Engineer: An exposed methionine lies beside a tyrosine on the strands of this target, a bacterial DUF4314 domain-containing protein.

The target sequence is: MGIYIKKEELEALRAEYPPGCRVELVKMDDPYREMPPGLRGVVTGIDDSGSIHVDWQNGSSLAVIFGEDHAVKIGDGEVTVGELLRRYVSHRKEFHFMTPSGYVDLTAQDAEKILAGEMKPKGHPGNPEYAVEMEVQELLGFRCKEADVRDRRGCVSALVY

The starting 87-residue minibinder is: MSLERLKKFLEKQARFLEVQYKKAVENGGPGNEDYQNAMEEFLRSFRFIKRAGEEELIEYARELIEEFRDYFFEKDRERLERVLDSR

Computed backbone of the complex, before any changes:
């Protein structure tokens, strides 16, 4: 059952989610299309009922319905490696970063250990034999535009600096 | 600022590739394993750069292809160019 949106609520919603804004799905129960938490999309507009229309990465255009579904705005511009690891480590298999200090290639287990302070990351020039330890804070502080992060087949990758 | 550390990383990869090319010419040619490994990692960097859409790095990568043009076997130069020219 939908909740009727007040005029001031609609105005606030339109200000927060302008067209082009990127969002991540928190909850949507749809009987015909799988809409898992973590799905991303780009807002195309908000209608007069407060539904947020989104072009989702799985090809869906299902709207986020005011009072029933939940999505959150993905932060403006950039994301750090630390944020990416914390966000994805529990449901992605591998992480691959090209960094100014070399390539950092992690399994989810490696990422968990690094986040827990149990392991230092290593950067390598292209040959893992020449990998060199780096400080956790250096790795976690690298950043990129969130739109430039690639997420496919359980692998997250980005050029960061 | 910016992208200078990444440019230095790419230049170091290109210079290492030059070293491996010179050895490959004397031993094994285009199929030399060490040369091919170095070329694959250079290609990997080009793929990261293209996917990110970092135009300053893409242009720098094109400059490296020209600067080091004598140190790529012809097929591998075409592979590098294809990555940068892809969608």
């Amino acid at each position: 059952m939908g909740i009727y949106i007040k005029k001031e609520e609609l105005e606030a919603l339109r200000a927060e989610y302008p067209p082009g804004c990127r969002v991540e799905l928190v909850k949507m129960d749809d009987p015909y299309r799988e809409m898992p938490p973590g799905l991303r999309g780009v807002v195309t507009g908000i209608d007069d009922s407060g539904s947020i229309h989104v072009d989702w990465q799985n090809g869906s255009s299902l709207a986020v319905i005011f009072g029933e579904d939940h999505a959150v705005k993905i932060g403006d511009g950039e994301v750090t490696v630390g944020e990416l690891l914390r966000r994805y480590v529990s449901h992605r298999k591998e992480f691959h970063f090209m960094t100014p200090s070399g390539y950092v290639d992690l399994t989810a287990q490696d990422a968990e250990k690094i986040l827990a302070g149990e392991m230092k990351p290593k950067g390598h020039p292209g040959n893992p034999e020449y990998a060199v330890e780096m400080e956790v804070q250096e790795l976690l502080g690298f950043r990129c535009k969130e739109a430039d992060v690639r997420d496919r087949r359980g692998c997250v990758s980005a050029l960061v600096y | 600022m910016s992208l200078e550390r990444l440019k230095k990383f790419l230049e170091k990869q290109a210079r290492f590739l030059e070293v491996q090319y010179k050895k490959a010419v004397e031993n094994g040619g285009p199929g030399n394993e060490d040369y091919q490994n170095a070329m694959e990692e250079f290609l990997r960097s080009f793929r990261f750069i293209k996917r990110a859409g970092e135009e300053e790095l893409i242009e720098y990568a094109r400059e490296l292809i020209e600067e080091f043009r004598d140190y790529f076997f012809e097929k591998d130069r075409e592979r590098l160019e294809r990555v940068l020219d892809s969608r």

Analyst: Those are target Met98 and Tyr103, which the binder covers with its first two helices. Every residue we discuss from 96 upward is the target's, and lower numbers are the binder's. All structures and outcomes here are computed, with no assay behind them.

Engineer: In binder helix 2, Arg44 touches Tyr103 and pairs with Asp105, Phe48 lies across His96, Met98, Tyr103 and Ser157 through Leu159, and Arg51 meets Arg150. Loop residue Glu54 hydrogen-bonds to Tyr161. After R44F+F48L+R51E+E54D, how well does it bind?

Analyst: Far less well, the prediction says, so the start remains the incumbent, our best so far. Phe44 loses the salt bridge, Leu48 reaches only Ser157 and Ala158, Glu51 grazes Asp148, and Asp54 keeps the hydrogen bond. The losses at 44 and 48 look responsible, though this variant cannot separate them.

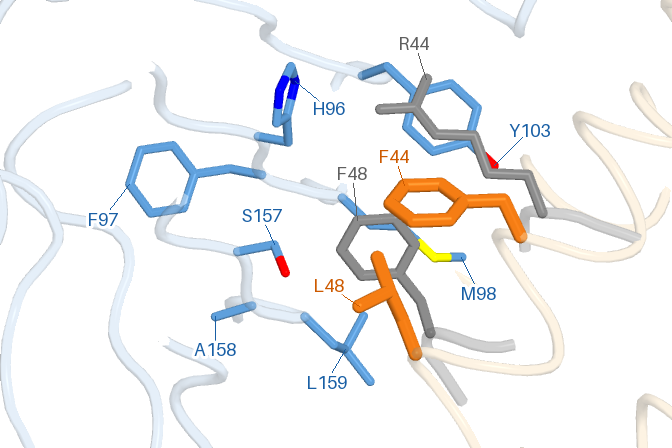
F48L and R44F are shown near target Met98, Tyr103 and Leu159, with old side chains gray, new ones orange and target residues blue. Only one of the repeated predictions is pictured each time, with dashes for its possible hydrogen bonds; only those that persist from model to model count as bonds in the text.

Engineer: In helix 1, Arg5 engages Pro100, Ser101 and Glu138, while Leu6 touches Pro100, Leu159 and Tyr161. Phe9 rests on Met98, Gly102, Tyr103 and Pro125, whose backbone hydrogen-bonds to Gln13. I only want variants that improve binding. Does R5P+L6G+F9H+Q13M qualify?

Analyst: It doesn't; predicted binding falls sharply, and the binder cannot be placed reliably. Proline and glycine may destabilize the helix while hydrophobic surface is also lost, but no single substitution can be blamed.

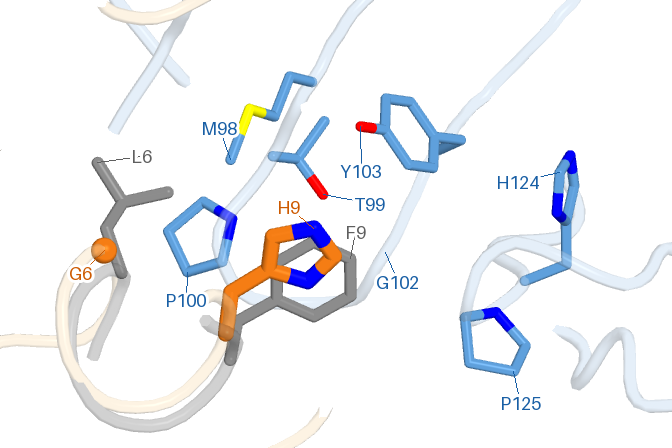
F9H and L6G are overlaid on the earlier design's pose near target Met98, Pro100 and Tyr103.

Engineer: Would L6V alone, at that contact with target Pro100, Leu159 and Tyr161, make binding worse or better?

Analyst: Neither, by prediction, and the incumbent stays. Val6 keeps Pro100 and Tyr161 but misses Leu159, suggesting that a smaller aliphatic side chain suffices.

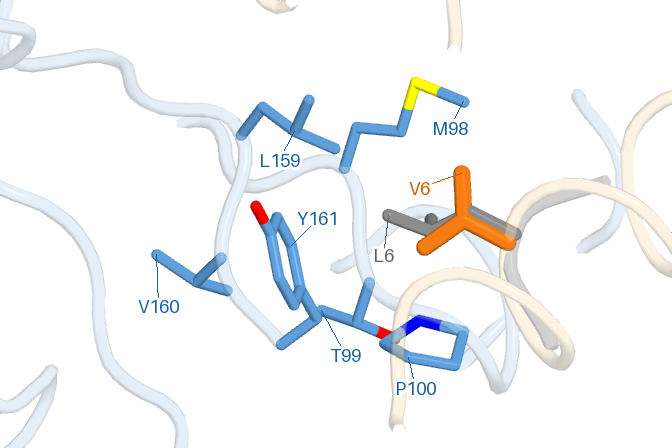
L6V is shown with target Pro100, Leu159 and Tyr161.

Engineer: How would you describe the impact of F9W, at the ring lying against target Met98, Gly102, Tyr103 and Pro125?

Analyst: Strongly negative, as modelled. Trp9 touches the same residues, while binder Phe48 loses its packing with Ser157 and Glu54 its packing with Tyr161. The larger ring may shift the binder, but the contacts hardly explain so large a drop.

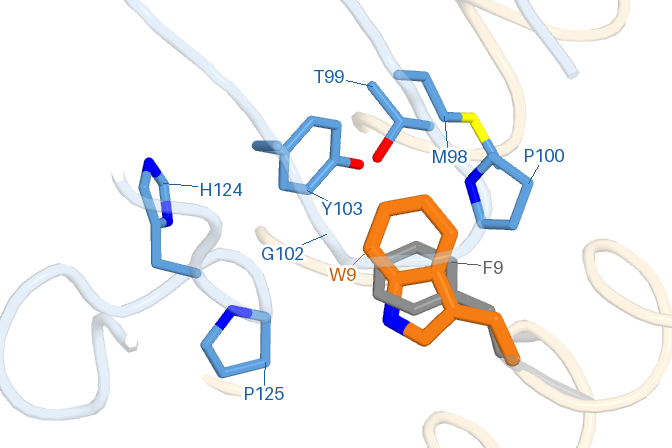
F9W is shown among target Met98, Gly102, Tyr103 and Pro125.

Engineer: Binder Ser2 only brushes Tyr161, Arg51 lies against Arg150, and Glu33 in helix 2 and Ala61 in helix 3 have no lasting target contact. How is binding after S2N+E33P+R51E+A61S?

Analyst: Predicted to be better, so this becomes the incumbent. Asn2 settles against Pro100 and Tyr161, Glu51 just skims Arg150, and Pro33 and Ser61 stay off the interface. The added packing could help, as could replacing a positive charge near a target arginine, but neither is isolated.

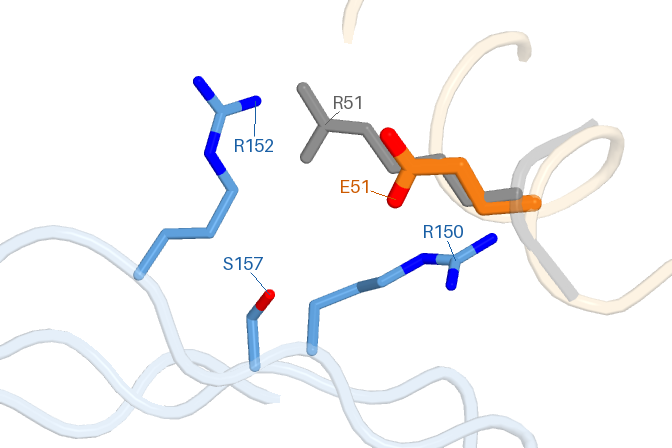
R51E is shown beside target Arg150, Arg152 and Ser157.

Engineer: In this incumbent, Phe48 also reaches Phe97, Ile49 touches Met98, Ala52 touches Leu159, and loop residue Asn27 has no regular target partner. Does N27A+F48I+I49V+A52S qualify as an improvement?

Analyst: It doesn't; expected binding drops steeply, with no dependable binding arrangement. Shrinking two hydrophobic side chains and adding a hydroxyl plausibly leaves the nonpolar patch around Met98 and Leu159 poorly covered.

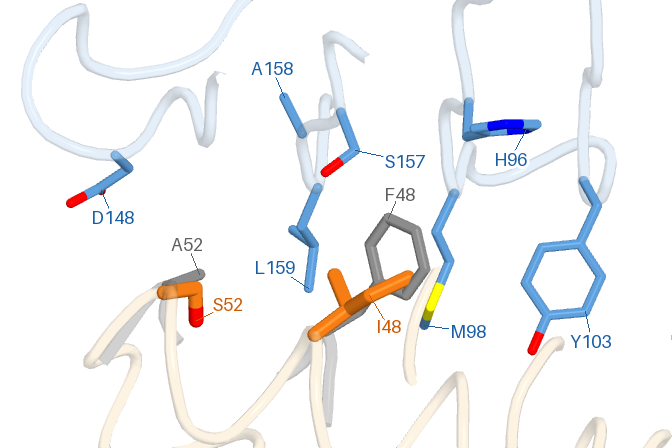
F48I and A52S are shown with target His96, Met98 and Leu159.

Engineer: Binder Arg5 rests on Pro100, hydrogen-bonds to Ser101 and forms a salt bridge with Glu138. Would R5M make binding worse or better?

Analyst: Worse, in the prediction. Met5 retains only Pro100. Methionine can mimic arginine's nonpolar stem but not its charged tip, so the polar contacts probably matter.

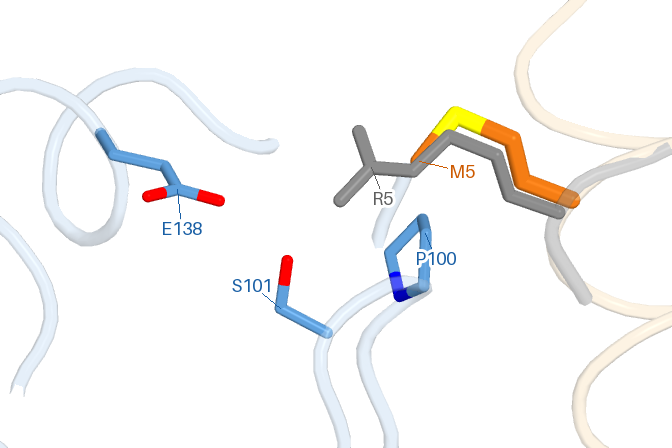
R5M is shown near target Pro100, Ser101 and Glu138.

Engineer: Binder Asn2 touches Pro100 and Tyr161, Phe48 spans the strands around Met98, and Pro33 and Glu67, in helix 3, make no persistent contact. What is the impact of N2R+P33E+F48L+E67K?

Analyst: Heavily negative, as computed, and the complex is too uncertain to read contacts from. Losing the broad ring at 48 is a reasonable suspect, although the other substitutions may contribute.

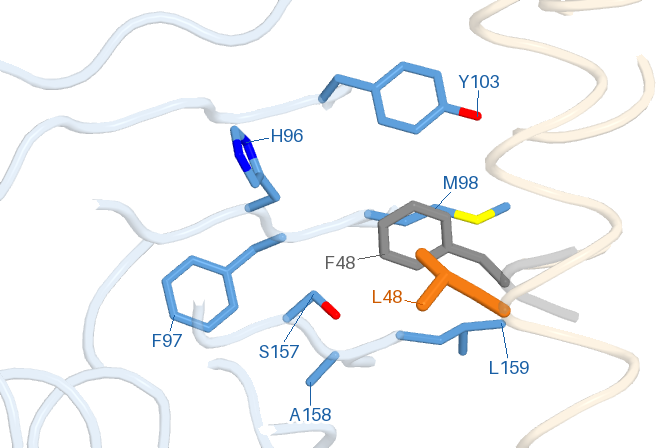
F48L is shown against target His96, Phe97, Met98 and Tyr103.

Engineer: In helix 2, Glu41 touches Gly126, while Ser45 sits against Met98 and hydrogen-bonds to Tyr103. Arg5 still pairs with Glu138, and Phe48 covers the strands. How well does R5N+E41H+S45F+F48I bind?

Analyst: Far less well, by prediction, with no trustworthy placement. Phenylalanine at 45 removes a hydroxyl and may crowd Met98 and Tyr103, but that cannot be untangled from the accompanying changes.

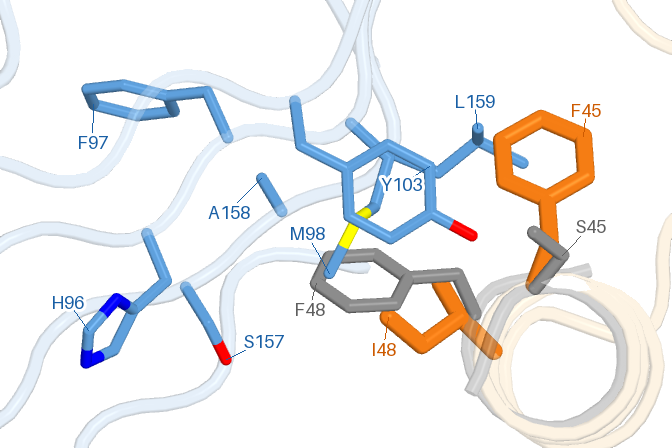
F48I and S45F are shown with target Met98, Tyr103 and Leu159.

Engineer: Binder Leu6 sits among Pro100, Leu159 and Tyr161. Does L6F make the cut?

Analyst: It doesn't; modelled binding goes down. Phe6 keeps those neighbours and adds Met98 and Thr99, and binder Met1 reaches Tyr161, but Arg5 loses its salt bridge to Glu138. The extra bulk may cost more next door than it gains in packing.

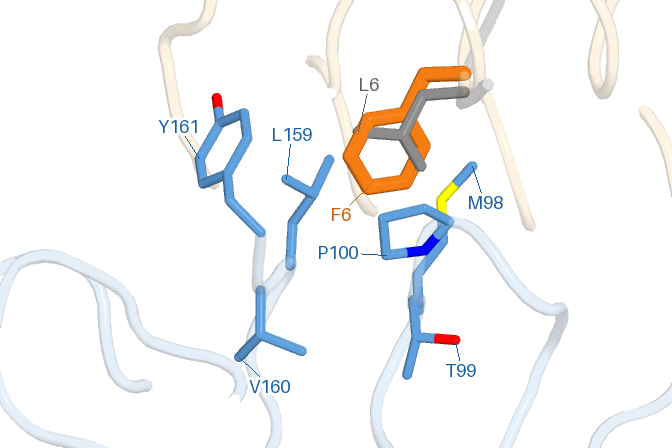
L6F is shown among target Met98, Thr99, Pro100 and Tyr161.

Engineer: Binder Arg44 lies along Tyr103 and pairs with Asp105. Hypothetically, would R44H be worse or better?

Analyst: Much worse, according to the prediction, which yields no reliable complex. Histidine is shorter and mostly neutral, so it probably cannot replace the charge pairing with Asp105.

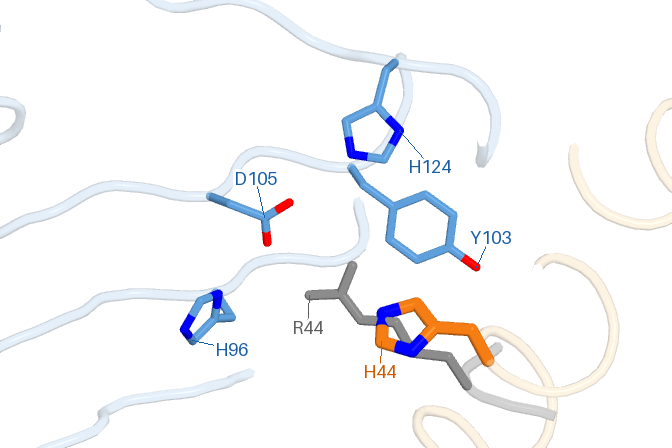
R44H is shown beside target Tyr103 and Asp105.

Engineer: Binder Glu54, in the loop after helix 2, touches Leu159 and Tyr161 and hydrogen-bonds to the latter. How would you describe the impact of E54D alone?

Analyst: Positive, as predicted, and it joins the incumbent. Asp54 keeps the hydrogen bond and gives up the packing. A shorter side chain may hold that bond with less loss of freedom, though the contacts don't establish why. The first variant included this substitution too, so a losing combination can hide a useful change.

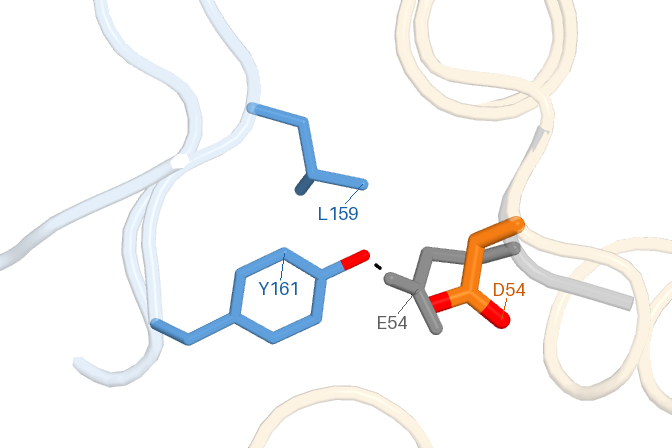
E54D is shown with target Leu159 and Tyr161.

Engineer: Binder Ala52, near the end of helix 2, touches only Leu159. After A52W, how is binding?

Analyst: Expected to be far weaker. Trp52 contacts Asp148, Arg150 and Ser157 through Leu159, and hydrogen-bonds to the Asp148 backbone, while binder Leu57 gains Leu159. However, Phe48 loses His96 and Ser157, and Asn2 loses Pro100. The large indole seems to pry the binder out of its existing fit.

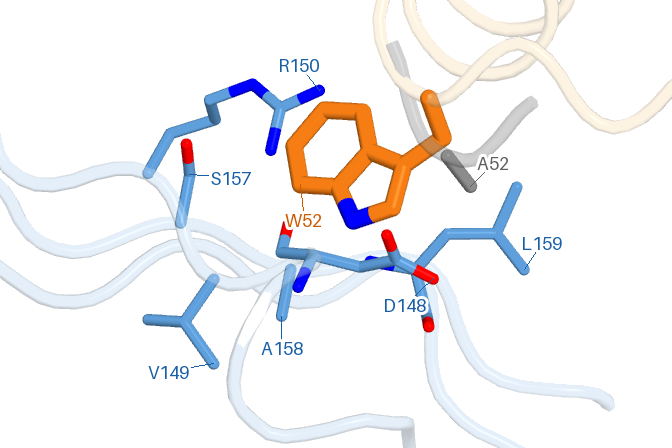
A52W is shown near target Asp148, Arg150 and Leu159.

Engineer: Does R44F alone qualify, replacing the arginine that meets target Tyr103 and Asp105?

Analyst: It doesn't; computed binding falls a long way. Phe44 still lies against Tyr103, and binder Asn2 gains a hydrogen bond to the Tyr161 backbone, but the salt bridge is gone. Together with R44H, this suggests that a ring cannot stand in for the positive charge.

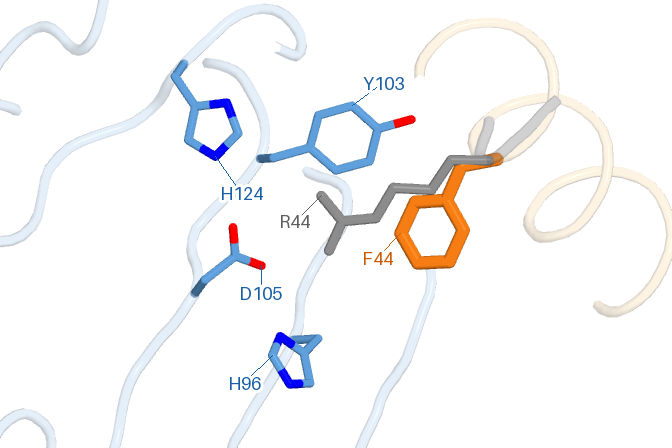
R44F is shown next to target Tyr103 and Asp105.

Engineer: Binder Glu41 rests against Gly126 in a target loop. Would E41D make binding worse or better?

Analyst: Better, as modelled, and it is carried forward. Asp41 keeps Gly126 and gains a backbone hydrogen bond with Tyr103. Binder Gln13 also bonds to Tyr103, although Phe48 loses Ser157. The shorter acid may let both helices settle around that tyrosine.

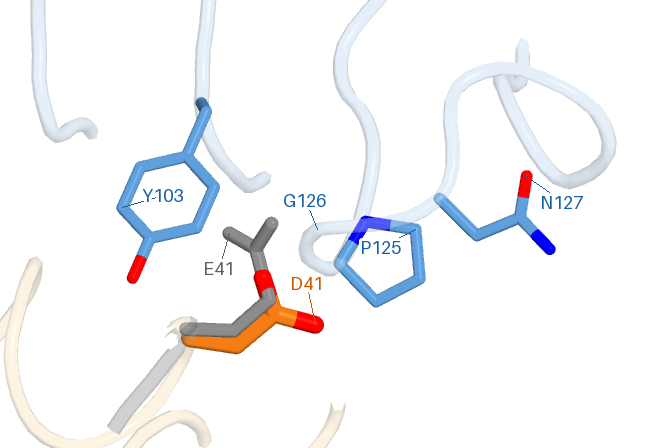
E41D is shown with target Tyr103, Pro125 and Gly126.

Engineer: Which design comes out best overall?

Analyst: The one carrying S2N+E33P+E41D+R51E+E54D+A61S, predicted to bind far better than the start. In its confidently modelled interface, binder Glu51 also forms a salt bridge with Arg152 and a backbone hydrogen bond with Arg150.

Its sequence is: MNLERLKKFLEKQARFLEVQYKKAVENGGPGNPDYQNAMEDFLRSFRFIKEAGDEELIEYSRELIEEFRDYFFEKDRERLERVLDSR

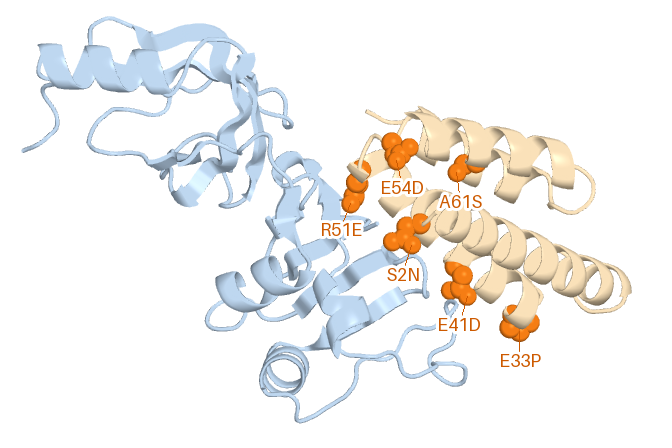
The whole final complex is shown with the target pale blue, the binder pale orange and side chains that differ from the start as orange spheres.

Engineer: So what does this target want from a binder?

Analyst: The predictions favor a fitted hydrophobic centre over target Met98, Tyr103 and Leu159, with phenylalanine at binder positions 9 and 48, leucine or valine at 6, and a small residue such as alanine at 52. Ser45 supplies hydrogen bonding to Tyr103, though it and Phe48 are only ever changed in combinations.

Around that centre, they favor complementary charges: Arg44 for target Asp105, Arg5 for Glu138 and, less certainly, Glu51 for Arg152. Aspartate is preferred to glutamate at 41 and 54, beside target Tyr103 and Tyr161. They argue against removing either binder arginine, against likely helix breakers at 5 and 6, and against extra bulk at 6, 9 or 52, even when it adds contacts.